Designing a nanobody against a Chryseobacterium MXAN-0049 immunity protein

This site asks a binder to cover greasy side chains while accommodating the polar groups among them. The target, an immunity MXAN-0049 domain-containing protein from Chryseobacterium, presents I46, Y49 and Q50 on one helical stretch and W172, I175 and M176 on another, with loops around Y84 and P179 nearby. All structures and binding outcomes here are computed, not measured.

Target sequence: MTYLIENNINMIKFFEITYSVDEKISGCESQINNFFEKSNLTKQVIDLYQDNMKNTFIDDQIINLHNFSMDKKSKLTDILSSDYLKLDGFFISKKLREIIEKTIVYKFKILDTTLYKKGEKIVNYFFFNVINTDNIDYKKSSFRVDASLVNWRDGGREIEINNEEELFSKAWEVIMDDPTMKILPKKAILKEYVDIIKFANSSSIYCSEHLKKKIEEEKLTGVVFEETDIEFYLDQ

Starting nanobody: QVQLVETGGGLVQPGGSLRLSCTASGFFFPIHVMTWYRQAPGKQRELVAVISSNGDKTNYTDSVRGRFTISRDNTKNMVYLQMNSLKPEDTAVYYCNVNGRKSWGQGTQVTVSS

Modelled complex:
Amino acid sequence: MTYLIENNINMIKFFEITYSVDEKISGCESQINNFFEKSNLTKQVIDLYQDNMKNTFIDDQIINLHNFSMDKKSKLTDILSSDYLKLDGFFISKKLREIIEKTIVYKFKILDTTLYKKGEKIVNYFFFNVINTDNIDYKKSSFRVDASLVNWRDGGREIEINNEEELFSKAWEVIMDDPTMKILPKKAILKEYVDIIKFANSSSIYCSEHLKKKIEEEKLTGVVFEETDIEFYLDQ
Amino acid sequence: QVQLVETGGGLVQPGGSLRLSCTASGFFFPIHVMTWYRQAPGKQRELVAVISSNGDKTNYTDSVRGRFTISRDNTKNMVYLQMNSLKPEDTAVYYCNVNGRKSWGQGTQVTVSS
């Protein structure tokens, strides 16, 4: 990885990585749209979501992500849309898993999952769970409250965040005051280089330009990269 | 597809009560923050009440605090708004909404008039 010159500029280019919302690519609005019958996943999904919302590491959980139902019109892409679940991670193909396993990710899990389409089991898909614990230098980073969902005002006020626990607690205060608001970094100072990162209390996942290029070389489908206003830097 | 169906509106005298219901489908309801908004003619849509995914936290706009109560039933995918001590300024179309998404239902009209 090549950084900018010694004028204390260690900027790293990142993109938001997500699934496609183009129905020509996915076949439908949400490829994973329900639970397969007789599933206990409802409690397990709630527990997984609340652990992430409380910034709790989940490697000691016996929660499995089985018995999901895909839309009958869905196409099999390398990231599957799952708007109905809002988990911190992606349902990914075996091919994408193999690319990710060769990258630098601070904390993650690859979890077995069971998907069904028209009653048939769909194999070789996994849940990639990204966990952000302590790779952010909060005191050197800056944060803002943004009202992106109401189109009222972009680039809201700056907010002081000193650590991950404070980010989580203040994010809850913001949501309970106005659920269209969220806390996002303005400048994110990373302690160590990573190819994939997320922030506490956000489902958005960001990947390095390096990983983006590796994915593009493989000609995967259903993987979308979007520009972000967040400036990423590596700590010196 | 997110679908939100609001019911329970009507005409009521000042000081009266109404209970609004919202039936939600097309998403995994139990993990989402739910809200009530209202919109009076010629005004912007305004937040009324917020409830956390498991219901343990609620918040209200100042003008309804103490008079309105938001609640939810995650087994039925429903959100409720109990409105007591209604005032003419509460007259509006009321909408429920999921976690800041832009999908809206038709709403339910509440009219407070003598």

Residues are numbered sequentially along each chain, not by an antibody scheme. Each trial edits the working design, the best so far, and is compared with it.

Trial 1 pairs I31→L in CDR1 with T58→I in CDR2. The binder's I31 rests on the target's I46, Y49 and K86, while T58 only grazes M176. Together the edits yield a binder predicted to be tighter, and both are carried forward. L31 keeps I46 and Y49 but leaves K86, I58 stays peripheral, and the binder's K57 gains contact with the target's W172. The hydrophobic fit may be better, but neither edit can be credited alone.

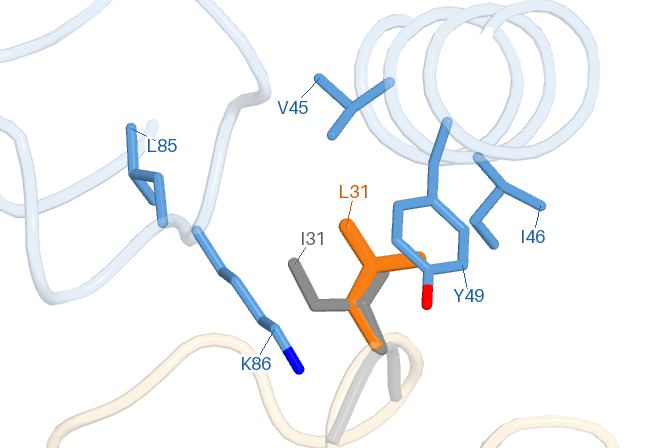
I31→L near the target's I46, Y49 and K86, with the old side chain gray, the new one orange and target residues blue. These views use one predicted model apiece and draw its polar contacts as dashes; only those that persist from model to model count as bonds in the text.

Trial 2 makes P30→W in CDR1, where the proline lies against the target's I46. In the model this hurts binding badly, and the edit is dropped. The variant has no reliable placement on the target. Tryptophan may be too bulky here, and the loop may also miss the backbone restraint of proline.

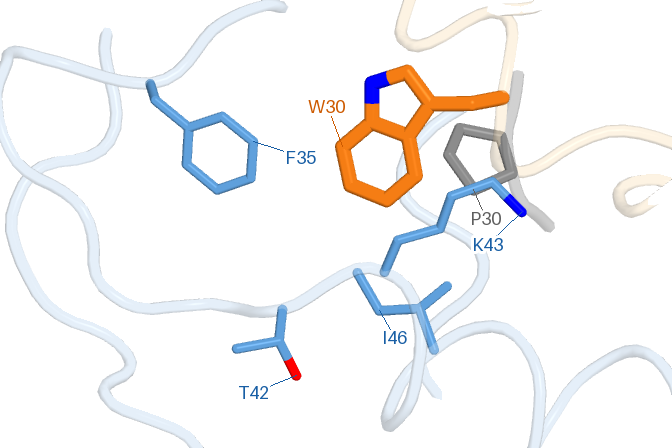
P30→W beside the target's F35, T42, K43 and I46.

Trial 3 makes F28→Q in CDR1. The phenylalanine sits among the target's F35, T42, V45 and L85, and its backbone hydrogen-bonds to that of Y84. The variant's predicted grip is far looser, so F28 stays. No convincing complex emerges, probably because a flexible polar amide cannot fill a largely nonpolar patch as an aromatic ring does.

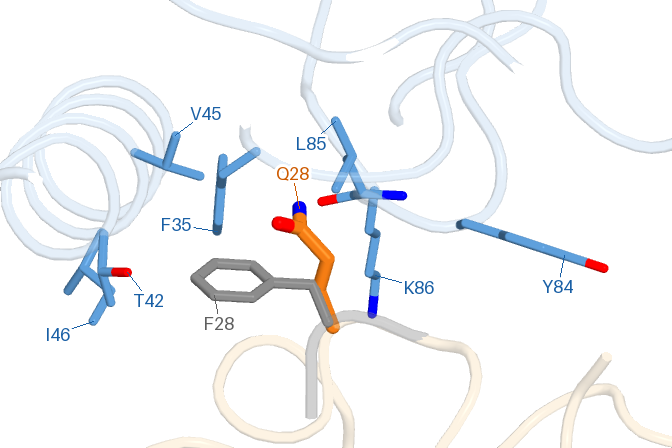
F28→Q, laid onto the earlier design's pose, among the target's F35, T42, V45, Y84 and L85.

Trial 4 makes S53→P in CDR2, where the serine just brushes the target's Y49. The edit yields a tighter binder in the prediction and joins the working design. P53 lies against the target's Q50 and W172. The binder's N54 gains hydrogen bonds to the target's D47 and Q50, and its V33 gains contact with I175. Proline likely supplies nonpolar surface while steadying the loop.

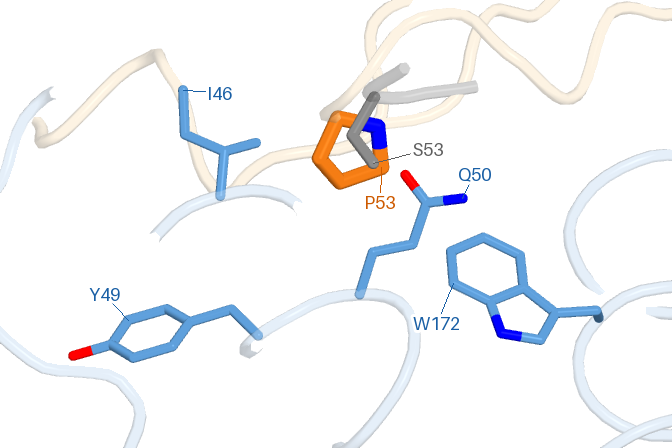
S53→P near the target's Y49, Q50 and W172.

Trial 5 makes N99→Q in CDR3. The asparagine makes only glancing contact with the target's L149 and P179. The edit is predicted to help binding and is kept. Q99 rests on P179 and hydrogen-bonds to its backbone, suggesting that the extra methylene brings the amide within reach. The whole binder also shifts: F28 gains the target's Y49, P53 stops packing on Q50, and N54 loses its new hydrogen bonds.

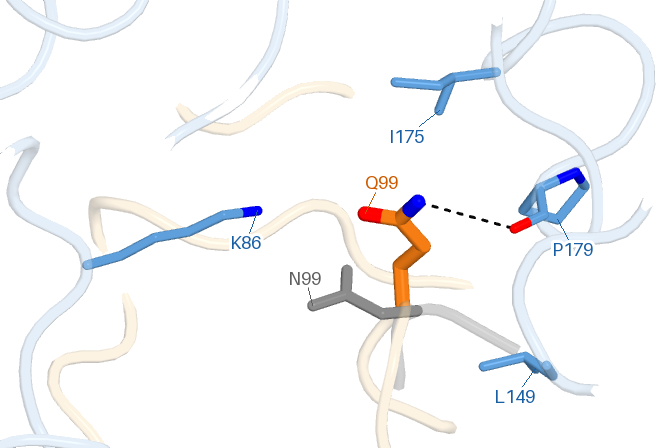
N99→Q with the target's K86, L149, I175 and P179.

Trial 6 makes T35→E at the end of CDR1, where the threonine touches the target's P179. The modelled grip is much looser, and the edit is discarded. E35 finds no stable partner, while the binder's F28 loses the target's F35 and Y49 and its P30 loses I46. A long, charged side chain probably fits poorly against the proline ring and disturbs the seating of CDR1.

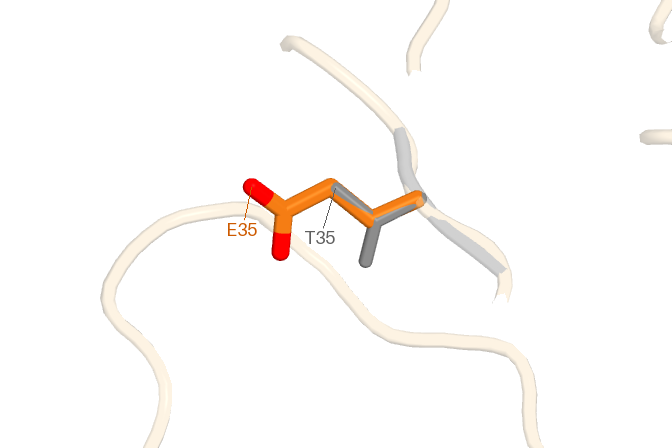
T35→E, with the old binder laid onto the new pose and no target residue near enough to be drawn.

Trial 7 makes L31→E. The binder's leucine now contacts the target's Y49, Q50 and K86. The edit yields a far looser predicted binder, so L31 remains. E31 touches Y49, L85 and K86 and hydrogen-bonds to the K86 backbone, but the binder moves. Its F28 trades Y49 for V45, and its P30 picks up T42. Partly burying a carboxylate likely costs more than the hydrogen bond returns, even near a lysine.

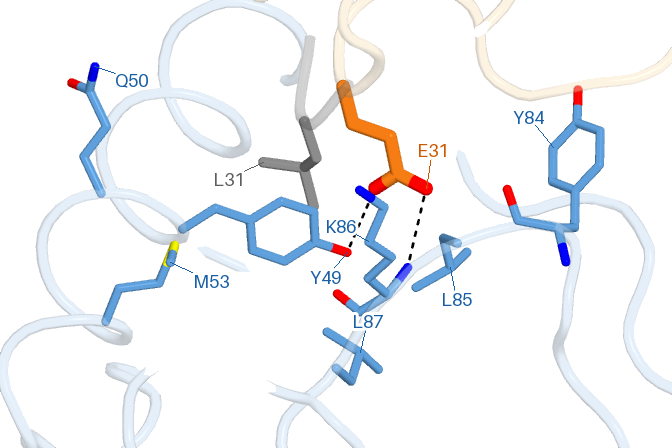
L31→E among the target's Y49, Q50, L85 and K86.

Trial 8 makes V50→Y in CDR2, where the valine sits against the target's M176. Modelling suggests that this hurts binding severely, and it is not kept. The variant has no dependable binding position. A space that suits valine may have no room for a phenol ring.

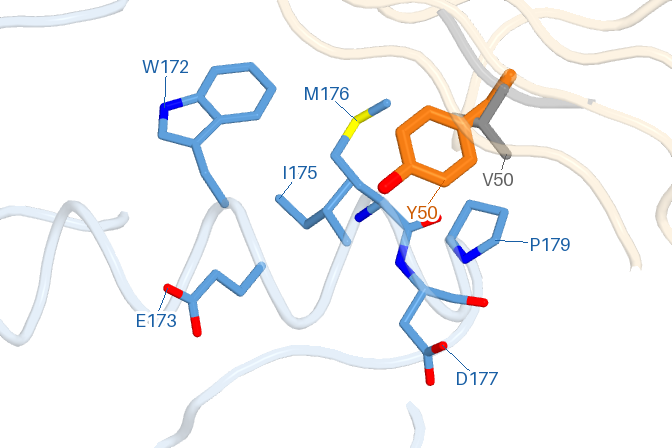
V50→Y, laid onto the earlier design's pose, near the target's W172, I175, M176 and P179.

Trial 9 combines F28→I and H32→W in CDR1. F28 now touches the target's F35, L41, Y49, Y84 and L85 and keeps its backbone bond to Y84, while H32 rests on K86. The variant's computed grip is looser, and both edits are dropped. I28 retains only L85, W32 still lies on K86, and the binder's P53 regains packing on Q50. Loss of the ring at 28 is a plausible cause, in line with F28→Q, though the tryptophan may contribute.

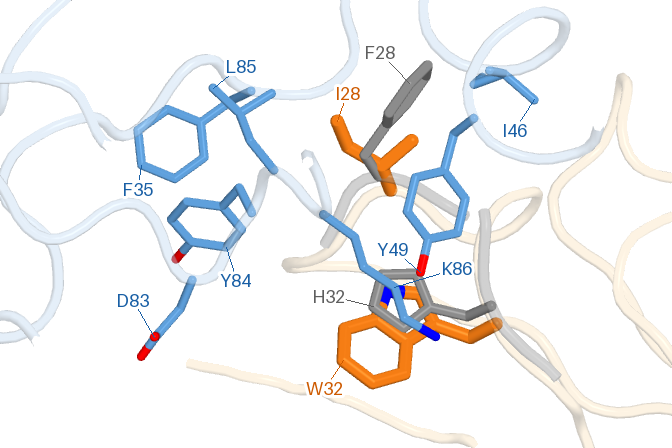
F28→I and H32→W with the target's F35, Y49, Y84, L85 and K86.

Trial 10 makes V50→F, again replacing the valine that contacts the target's M176. The edit yields a binder expected to be much looser, and V50 stays. As with tyrosine, the model finds no trustworthy arrangement. Since phenylalanine lacks the hydroxyl, ring bulk is the likelier problem for both.

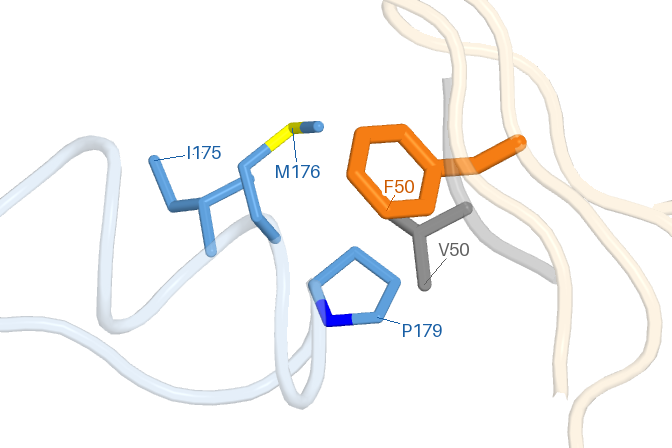
V50→F beside the target's I175, M176 and P179.

Trial 11 makes N59→V at the far end of CDR2. The asparagine lies against the target's M176 and hydrogen-bonds to its backbone. The change is predicted to hurt binding greatly and is set aside. The complex cannot be placed with confidence. Valine's side chain cannot form that hydrogen bond, which probably helps hold the binder on this helix.

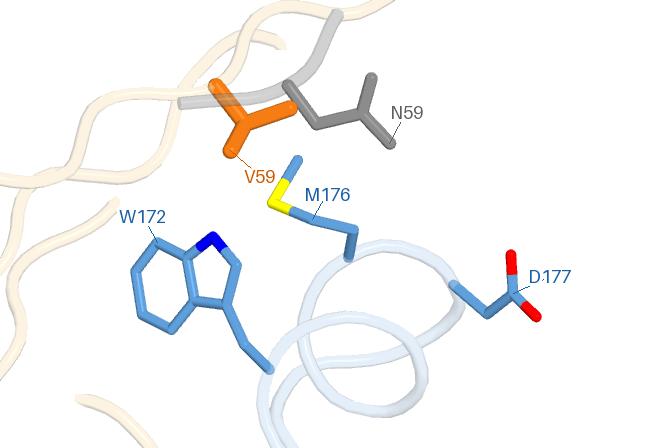
N59→V near the target's W172, M176 and D177.

Trial 12 makes P30→L. The binder's proline rests on the target's I46, and its backbone now hydrogen-bonds to Q50. The predicted grip is looser, so the proline remains. L30 still touches I46, but the Q50 bond is gone and the binder's F28 loses Y49. Together with P30→W, this suggests that a compact, rigid residue sets the loop's shape better than a larger hydrophobic one.

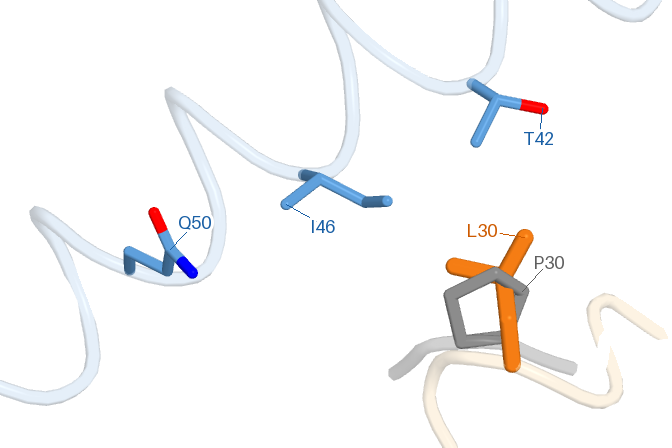
P30→L with the target's T42, I46 and Q50.

Trial 13 makes N54→I in CDR2, where the asparagine now only skims the target's Q50. The edit yields a looser binder in the model and is dropped. I54 presses against Q50, while the binder's F28 again loses Y49. A branched hydrophobic residue may suit this polar edge poorly, though the contacts do not clearly explain the result.

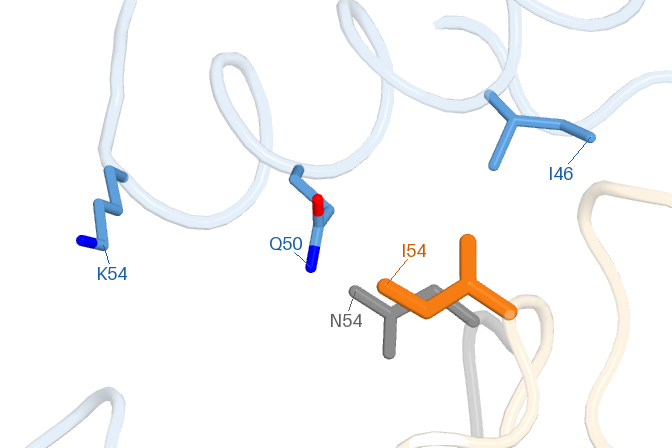
N54→I near the target's I46, Q50 and K54.

Trial 14 pairs F27→V with V33→I in CDR1. The binder's F27 has only marginal contact with the target's Y84, and V33 lies on W172 and I175. The pair seems not to matter for predicted binding, and the working design is unchanged. V27 grazes D83 and Y84, and I33 keeps the valine's partners. The binder's Q99 gains a hydrogen bond to K86 and its R101 packs against D83, but L31 loses K86. Both positions may be tolerant, or the effects may cancel.

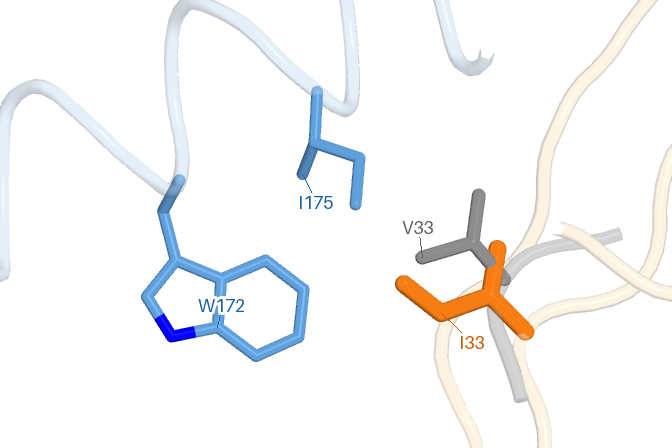
V33→I beside the target's W172 and I175.

The best design overall comes from trial 5 and carries I31→L, S53→P, T58→I and N99→Q. It is predicted to bind far better than the starting nanobody, with a confidently modelled interface.

Final nanobody: QVQLVETGGGLVQPGGSLRLSCTASGFFFPLHVMTWYRQAPGKQRELVAVISPNGDKINYTDSVRGRFTISRDNTKNMVYLQMNSLKPEDTAVYYCNVQGRKSWGQGTQVTVSS

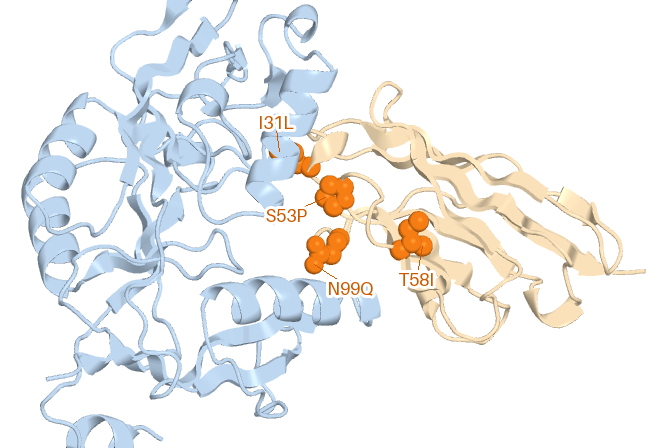
The whole final complex, with the target pale blue, the binder pale orange and the side chains that differ from the start as orange spheres.

On one side of this site, the predictions favor an aromatic ring at binder position 28 to cover the target's F35, L41, Y49, Y84 and L85. They favor proline at 30 against I46 and a nonpolar residue such as leucine at 31 against Y49. On the other side, they favor compact binder residues: valine or isoleucine at 33 on W172 and I175, threonine at 35 on P179, valine at 50 on M176 and proline at 53 on W172. The favored polar contacts reach the target's backbone, with amides at binder positions 59 and 99 bonding to M176 and P179. The binder's R101 bonds similarly to D83 but is untested.

The predictions argue against glutamate at binder positions 31 and 35, aromatic rings at 50, larger residues at 30, and branched hydrophobic replacements for the asparagines at 54 and 59. A new contact is a poor guide on its own, since several variants with looser predicted binding gain one while F28 slips off the target's Y49.